The target was a post-transcriptional regulator from Enterococcaceae, or possibly one domain of it.

Target sequence: MTWLQRLYLKRELREKCQSFHRLGYVAVDEKELWNYLATYRWKHHPISSLKARKEDISQIKPNDFFDYEQLIAQTTNFSFQNRQDIEDLL

Starting nanobody, numbered sequentially along the chain: QVQLVETGGGSVQAGDSLTLSCAASERISSFLIMGWYRQVPGKEREPVAALNLPLDSLNYADSVEGRFTISRDNAKNTMYLRMSSLKPEDTAVYYCAALKPDDGGDPTEYWGQGTQVTVSS

Predicted starting complex, target first:
Amino acid sequence: MTWLQRLYLKRELREKCQSFHRLGYVAVDEKELWNYLATYRWKHHPISSLKARKEDISQIKPNDFFDYEQLIAQTTNFSFQNRQDIEDLL
Amino acid sequence: QVQLVETGGGSVQAGDSLTLSCAASERISSFLIMGWYRQVPGKEREPVAALNLPLDSLNYADSVEGRFTISRDNAKNTMYLRMSSLKPEDTAVYYCAALKPDDGGDPTEYWGQGTQVTVSS
């Protein structure tokens, strides 16, 4: 996605971030939401249209984002424990 | 169908100023965003400056902020990049780009052919 295309989505991302802040989720910022979209949400449900991406940003719910954050935290811990288990067996 | 034509490139010395022009085949008000990229041979194109037309807002890459100014002349269908305090590191091919809404479709991005800017020590 080009820089101009990212700027096209920037207003919708900022408005979503502000909506999370109004709901009390003050630690969420635009960079974290963008990382969520680019590395997880749009990876699992590919959307190539800029208009559809803009609409999808508007549809993000707090649980969608925090379920991702919890999954990443659990996956990181699981991978670390699996390495230690393998080393114990060797 | 949108055509963008860059002009104003050339060779200058460090510390000089240069203004690039991007002439569009349509009114500037028909675009969502217009902007400039640059490319050094062997590297990817990088952002320089952009004008978000609905928001009336400007964006600059950190490396050019305070030195470059993007502007427009609606009567001439032309966007400008005024480059001041030029450095050898600003040497690149400069590309104009514009994002245009389509009738009910997804916005389309258009590119110019590029203009060379060379800054000597």

All structures and effects on binding described here were computed, not measured by experiment.

The first candidate changed methionine 34 to isoleucine in CDR1 and proline 101 to glutamate in CDR3. Neither original residue had a steady target contact. Computed binding went up, and the candidate became the parent, the design on which subsequent replacements were made. Ile34 still made no steady contact, but Glu101 formed a salt bridge with target Lys51. This charge pairing was the likelier source of the gain, although it was not tested alone.

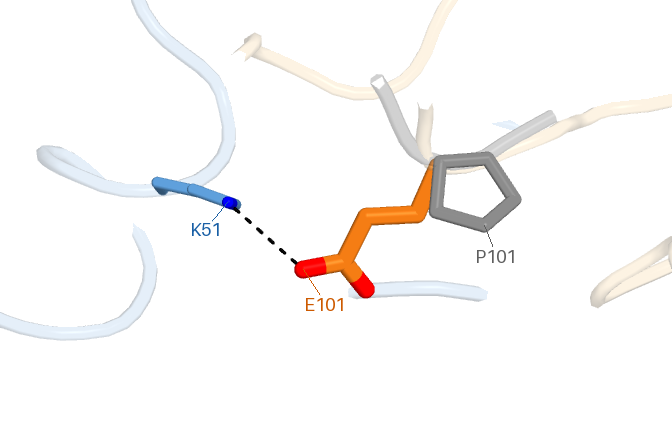
Proline 101 to glutamate beside target Lys51, with the old side chain in gray, the new one in orange and target residues in blue. Dashes in these pictures mark polar contacts in a single prediction; only those that persist from model to model count as bonds in the text.

The next candidate changed glutamate 101 to tyrosine and proline 107 to leucine. The glutamate had paired with target Lys51, and the proline had rested against target Tyr8, Leu50 and Lys51. The pair was predicted to be strongly deleterious, and no reliable binding mode emerged. Losing both the charge and a rigid loop residue may have unsettled CDR3.

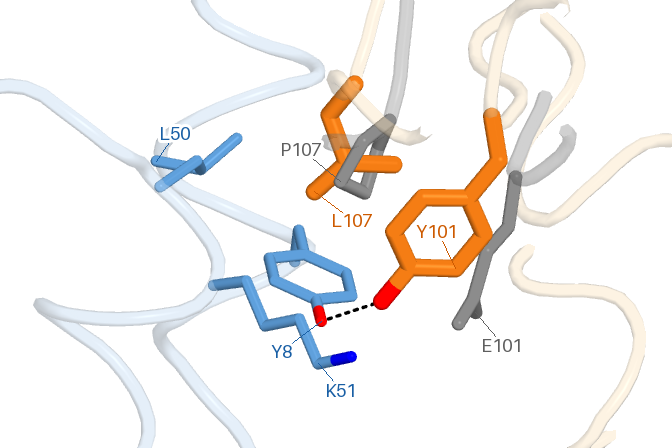
Proline 107 to leucine and glutamate 101 to tyrosine, with target Tyr8, Leu50 and Lys51.

Leucine 55 to aspartate, in CDR2, was combined with leucine 99 to histidine, in CDR3. These leucines had lain against target Arg11 and Tyr8, respectively. Computed binding fell sharply, and the nanobody could not be placed with confidence. Polar groups may have been poor substitutes for this hydrophobic packing.

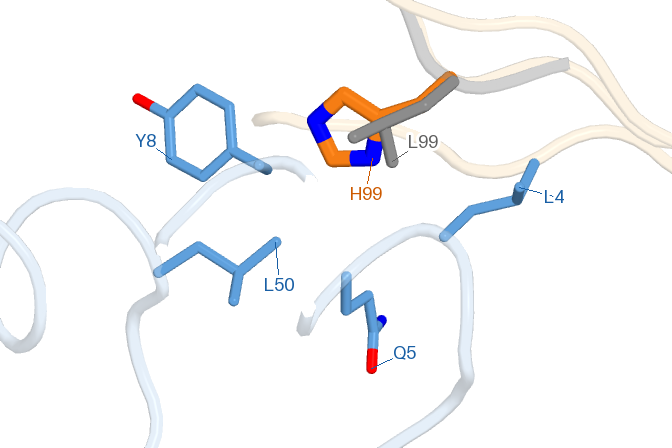
Leucine 99 to histidine, overlaid on the parent's pose, with target Leu4, Gln5, Tyr8 and Leu50.

Another candidate changed glycine 105 to arginine and glutamate 109 to aspartate. The glycine backbone had hydrogen-bonded to target Lys51, while the glutamate had bonded to target Thr2 and touched Leu4. The result was predicted to be neutral, and the parent was kept. Arg105 only grazed the lysine, whereas Asp109 bonded to target Thr2 and Gln5, so losses and gains may have balanced.

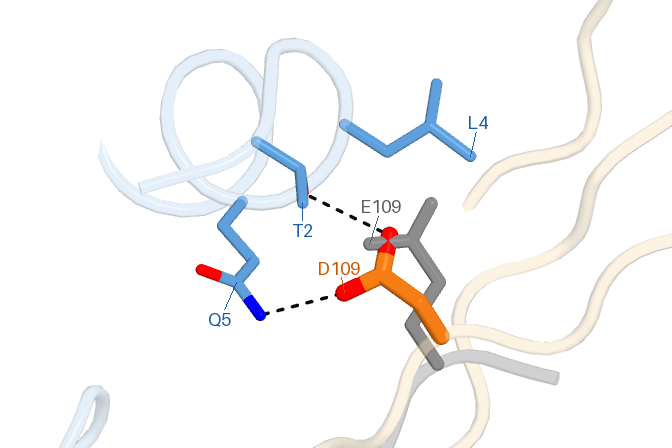
Glutamate 109 to aspartate, with target Thr2, Leu4 and Gln5.

Leucine 99 to methionine was paired with aspartate 106 to glycine. The leucine had touched target Tyr8, and the aspartate had hydrogen-bonded to target Ser49 and the backbone of Leu50 and Lys51. This candidate came out behind in the prediction. Met99 reached target Leu4, Gln5, Tyr8 and Leu50, but Gly106 made little contact, and the nanobody's framework Tyr37 lost its bonds to the backbone of target Trp3 and Leu4. The wider packing apparently could not offset the missing hydrogen bonds.

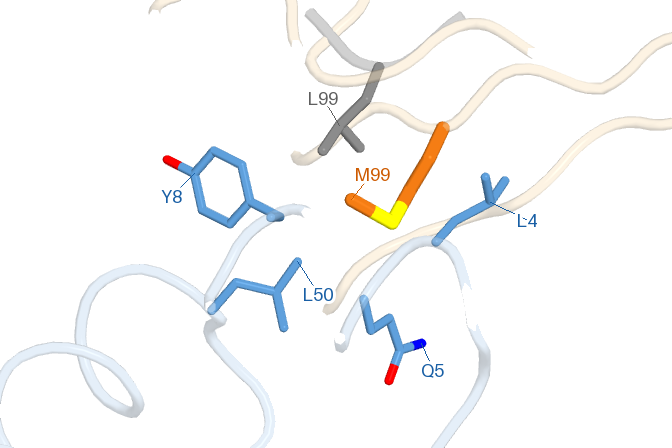
Leucine 99 to methionine, with target Leu4, Gln5, Tyr8 and Leu50.

Glycine 35 to asparagine, glutamate 101 to methionine and aspartate 106 to serine were introduced together. The glycine had skimmed target Leu4, and the acidic residues had held the target segment from Ser49 to Lys51. The combination was predicted to diminish binding greatly, leaving no dependable pose. Removing both carboxylates probably loosened that hold, though crowding at position 35 was also possible.

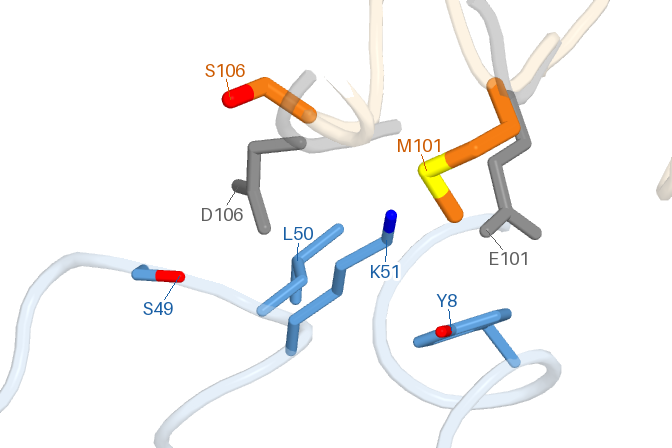
Glutamate 101 to methionine and aspartate 106 to serine, overlaid on the parent's pose, with target Tyr8, Ser49, Leu50 and Lys51.

The following candidate changed asparagine 59 to histidine and leucine 99 to lysine. The asparagine, in CDR2, had contacted target Trp3 and Leu7, and the leucine target Tyr8. It came out far behind in the prediction, with an uncertain placement. A charge at position 99 or a bulkier ring at 59 may have suited this largely hydrophobic face poorly.

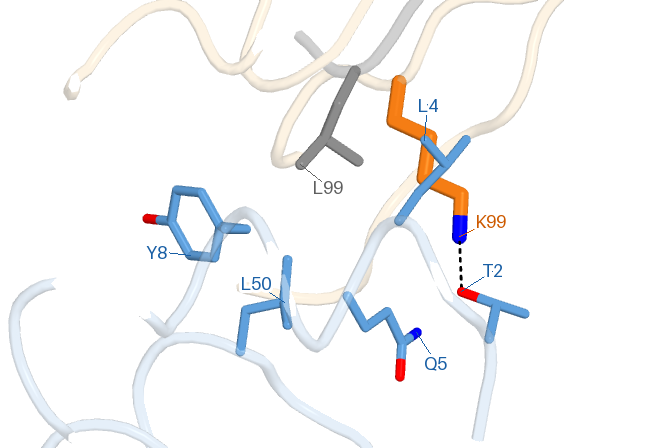
Leucine 99 to lysine, with target Thr2, Leu4, Gln5, Tyr8 and Leu50.

Leucine 32 to glutamate, in CDR1, accompanied glutamate 101 to proline and threonine 108 to proline. The leucine had touched target Tyr8, the glutamate had paired with target Lys51, and the threonine had no steady partner. Computed binding went down steeply, and no convincing complex formed. The new prolines may have distorted CDR3, besides costing it the salt bridge.

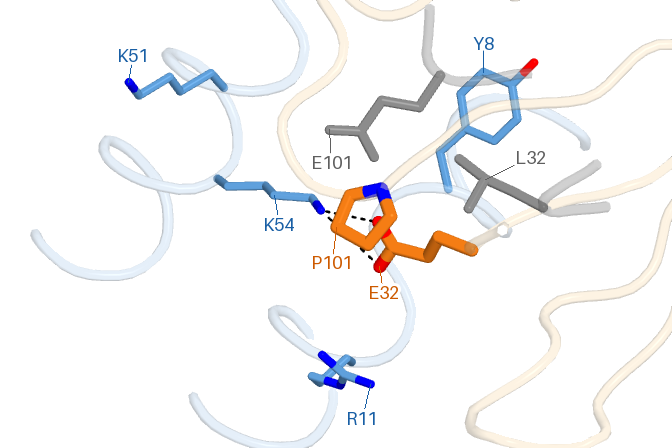
Leucine 32 to glutamate and glutamate 101 to proline, with target Tyr8, Arg11, Lys51 and Lys54.

A further candidate changed leucine 55 to glutamate and proline 107 to valine. The leucine had contacted target Arg11, and the proline target Tyr8, Leu50 and Lys51. Computed binding was essentially unchanged, so the parent stayed. Glu55 formed a salt bridge with the arginine, while Val107 retained the tyrosine and leucine contacts but not the lysine. Reduced packing may have cancelled the electrostatic gain.

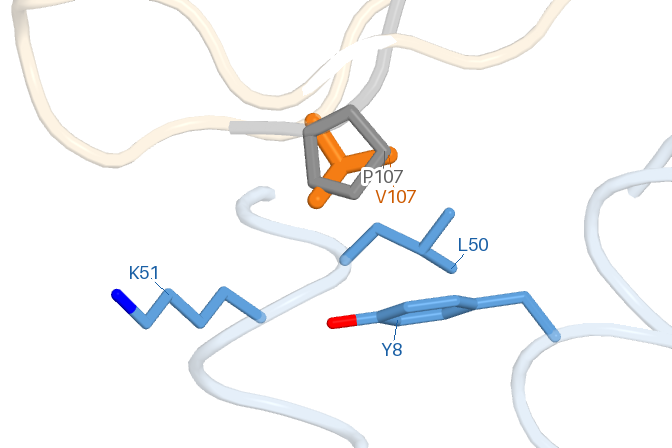
Proline 107 to valine, with target Tyr8, Leu50 and Lys51.

Leucine 55 to glutamate was then tried with proline 54 to leucine. The leucine had lain along target Arg11, while the proline had no steady contact. The pair was predicted to boost binding and was carried forward. Glu55 still touched the arginine and formed a salt bridge with target Arg14, while Leu54 had no lasting partner. Charge complementarity or a more flexible CDR2 could have been responsible.

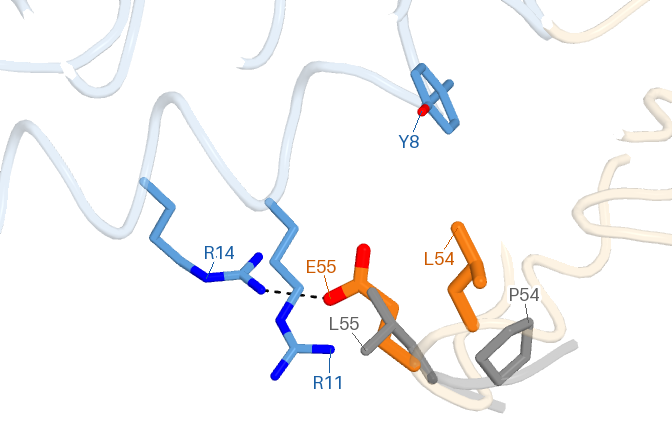
Leucine 55 to glutamate and proline 54 to leucine, with target Tyr8, Arg11 and Arg14.

Alanine 50 to proline and asparagine 52 to aspartate came next, both in CDR2. The alanine had sat against target Trp3, and the asparagine had brushed target Leu7. These replacements were predicted to be highly deleterious. Asp52 gained a salt bridge to target Arg11, but Pro50 and the nanobody's Asn59 no longer packed against the tryptophan, and its Tyr37 lost its bonds to the target backbone. Disruption around the tryptophan seemed to outweigh the added charge pair.

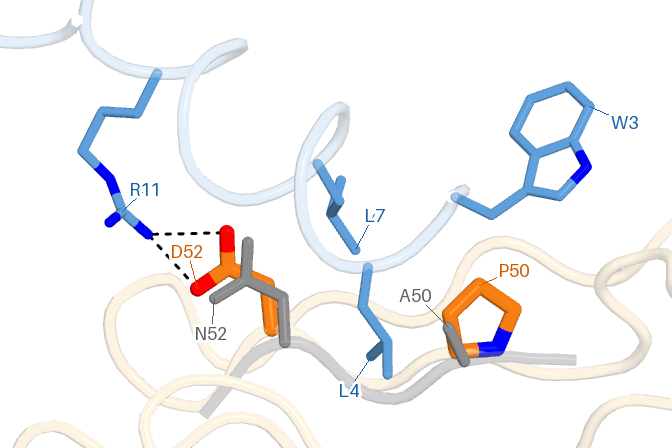
Alanine 50 to proline and asparagine 52 to aspartate, with target Trp3, Leu4, Leu7 and Arg11.

The next candidate changed leucine 54 to valine, at a position without steady contacts, and glutamate 101 to leucine, at the partner of target Lys51. Computed binding went down. Neither new residue engaged the target steadily, and the nanobody's Gly105 also lost its bond to the lysine. This suggested that the salt bridge helped position the surrounding loop.

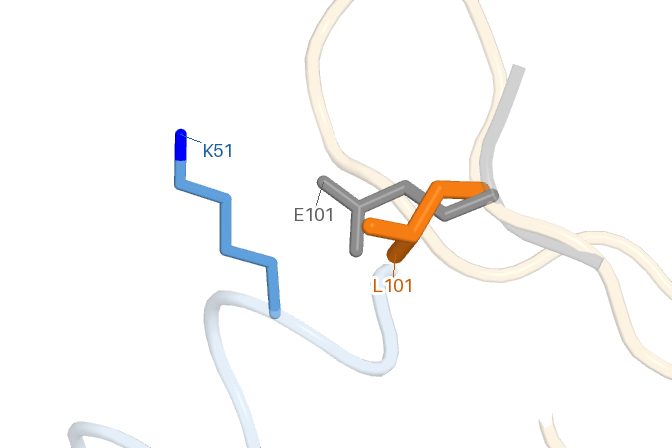
Glutamate 101 to leucine, with target Lys51.

Isoleucine 33 to valine, glutamate 55 to leucine and asparagine 59 to valine were made together. The isoleucine had touched target Leu7 and Tyr8, the glutamate target Arg11 and Arg14, and the asparagine target Trp3 and Leu7. The candidate came out ahead in the prediction and became the parent. Val33 additionally reached target Leu4, Leu55 lay along target Lys10 and Arg11, and Val59 kept the asparagine's partners. The nanobody's Asn52 also bonded to the backbone of target Leu7. A closer hydrophobic fit plausibly outweighed the lost salt bridge, though no single replacement could be credited.

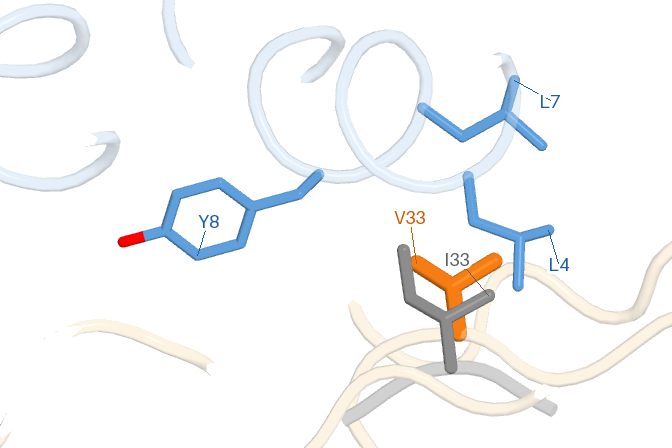
Isoleucine 33 to valine, with target Leu4, Leu7 and Tyr8.

Leucine 54 to phenylalanine was combined with glutamate 109 to serine. In this parent the leucine contacted target Tyr8 and Arg11, and the glutamate target Thr2 and Leu4. Computed binding dropped markedly, with no trustworthy pose. The ring may have been too bulky, but its effect was not separated from that of the serine.

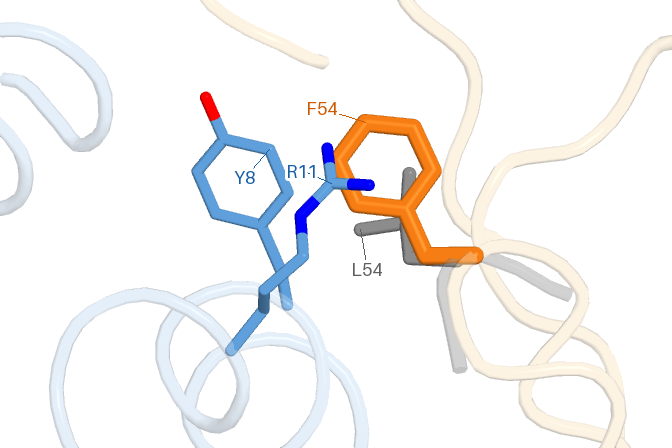
Leucine 54 to phenylalanine, overlaid on the parent's pose, with target Tyr8 and Arg11.

Another candidate changed leucine 55 to tyrosine and valine 59 to isoleucine. The leucine had touched target Lys10 and Arg11, and the valine target Trp3 and Leu7. The pair was predicted to diminish binding substantially. Tyr55 kept only the arginine, while Ile59 retained the valine's partners. Such modest contact changes did not explain the size of the loss.

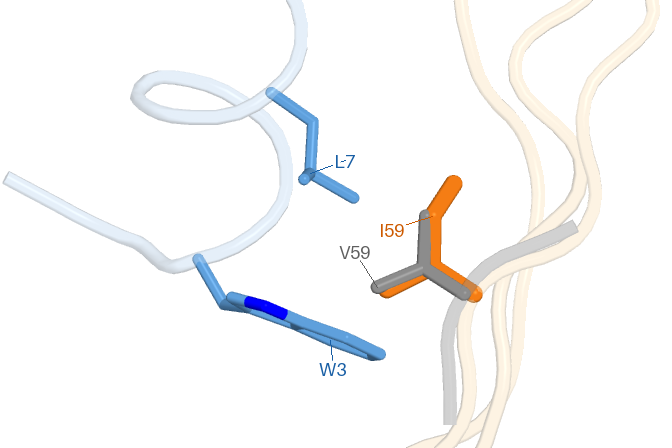
Valine 59 to isoleucine, with target Trp3 and Leu7.

Valine 33 to tryptophan, alanine 50 to tryptophan and leucine 54 to glutamine followed. The valine had contacted target Leu4, Leu7 and Tyr8, the alanine target Trp3, and the leucine target Tyr8 and Arg11. This candidate fell far behind in the prediction and could not be positioned reliably. Large indole rings probably did not fit where small side chains had met the target helix.

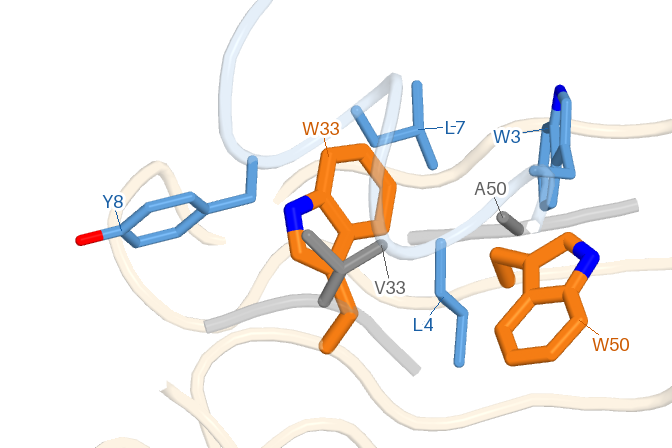
Valine 33 to tryptophan and alanine 50 to tryptophan, with target Trp3, Leu4, Leu7 and Tyr8.

Asparagine 52 to isoleucine was joined by leucine 54 to isoleucine and leucine 55 to tryptophan. The asparagine had bonded to the backbone of target Leu7, and the leucines had together covered target Tyr8, Lys10 and Arg11. The set was predicted to be deleterious. Ile52 touched the target leucine without a hydrogen bond, Ile54 lost steady contact, and Trp55 met only the arginine. Shape and hydrogen bonding appeared to matter more than hydrophobicity alone.

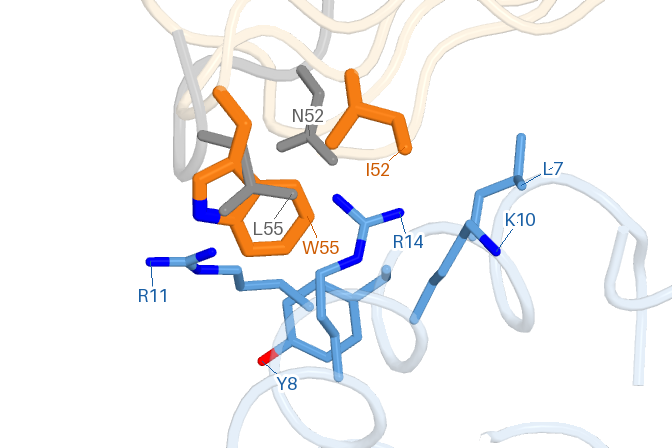
Leucine 55 to tryptophan and asparagine 52 to isoleucine, with target Leu7, Tyr8, Lys10, Arg11 and Arg14.

Leucine 32 to glutamine was paired with glutamate 109 to serine. The leucine had rested on target Tyr8, and the glutamate had bonded to target Thr2 and touched Leu4. The prediction was neutral, and the parent was retained. Gln32 preserved the tyrosine contact, Ser109 only grazed target Gln5, and the nanobody's Glu101 moved from target Lys51 to Tyr8 and Lys54. Glu109 thus seemed dispensable here, which pointed to Phe54 as the likelier cause of the earlier loss involving this serine.

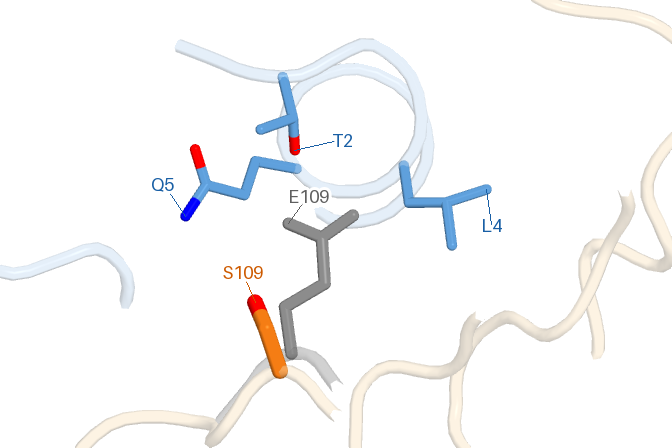
Glutamate 109 to serine, with target Thr2, Leu4 and Gln5.

Aspartate 106 to serine was tried with glutamate 109 to threonine. The aspartate had bonded to the target segment from Ser49 to Lys51, and the glutamate to target Thr2. Computed binding went down sharply. Both new residues made only slight contact, and the nanobody's Tyr37 lost its bonds to the target backbone. Its Glu101 shifted toward target Ser49 and Leu50, apparently without compensating. Since position 109 had tolerated other replacements, losing the aspartate was the more probable cause.

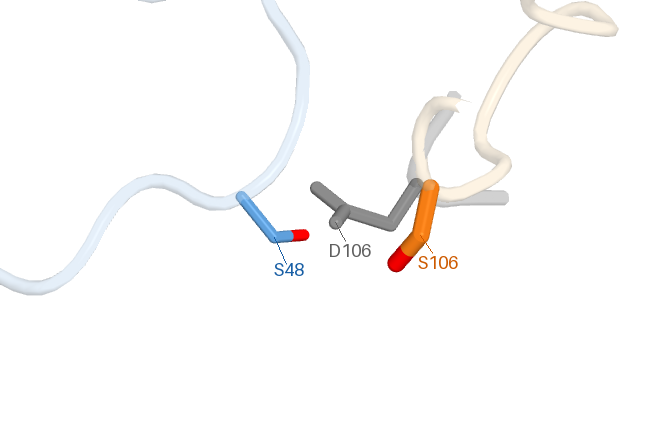
Aspartate 106 to serine, with the parent overlaid on the new pose, beside target Ser48.

The best design overall was the candidate that introduced Val33 and Val59 and restored Leu55, while inheriting Ile34, Leu54 and Glu101. It came out far ahead of the starting nanobody in the prediction, although its modelled interface was only moderately confident.

Final sequence: QVQLVETGGGSVQAGDSLTLSCAASERISSFLVIGWYRQVPGKEREPVAALNLLLDSLVYADSVEGRFTISRDNAKNTMYLRMSSLKPEDTAVYYCAALKEDDGGDPTEYWGQGTQVTVSS

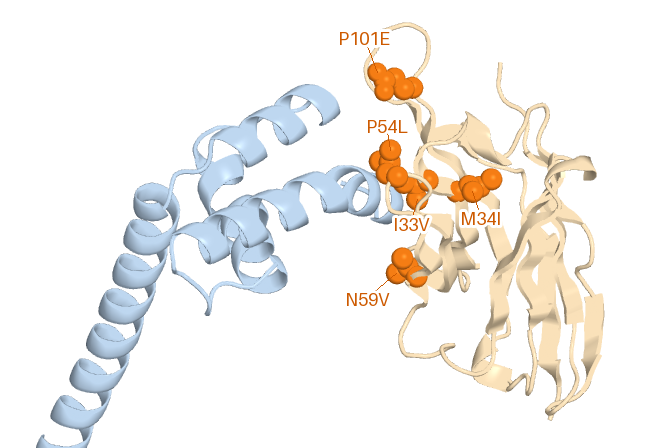
The final complex, with the target in pale blue, the nanobody in pale orange and side chains that differ from the start as orange spheres.

Against this target, the predictions favored compact hydrophobic packing on the helix bearing Trp3, Leu4, Leu7 and Tyr8. The nanobody supplied it through Val33, Ala50, Val59 and Leu99, with Leu54 and Leu55 extending toward target Lys10 and Arg11. Its Tyr37 and Asn52 added hydrogen bonds to the target backbone. At the target segment from Ser49 to Lys51, the predictions favored acidic side chains on the nanobody, with Asp106 accepting hydrogen bonds and Glu101 pairing with the lysine, supported by Pro107. Nanobody positions 32, 105 and 109 appeared more tolerant.

Candidates fared worse in the predictions when they removed Asp106 or Glu101, placed aromatic rings at 33, 50, 54 or 55, put proline at 50, or put histidine or lysine at 99. Because replacements always came in combination, these preferences remained inferences. Added salt bridges to the target's arginines did not consistently raise computed binding, and preserving the close fit around target Trp3 appeared to matter more.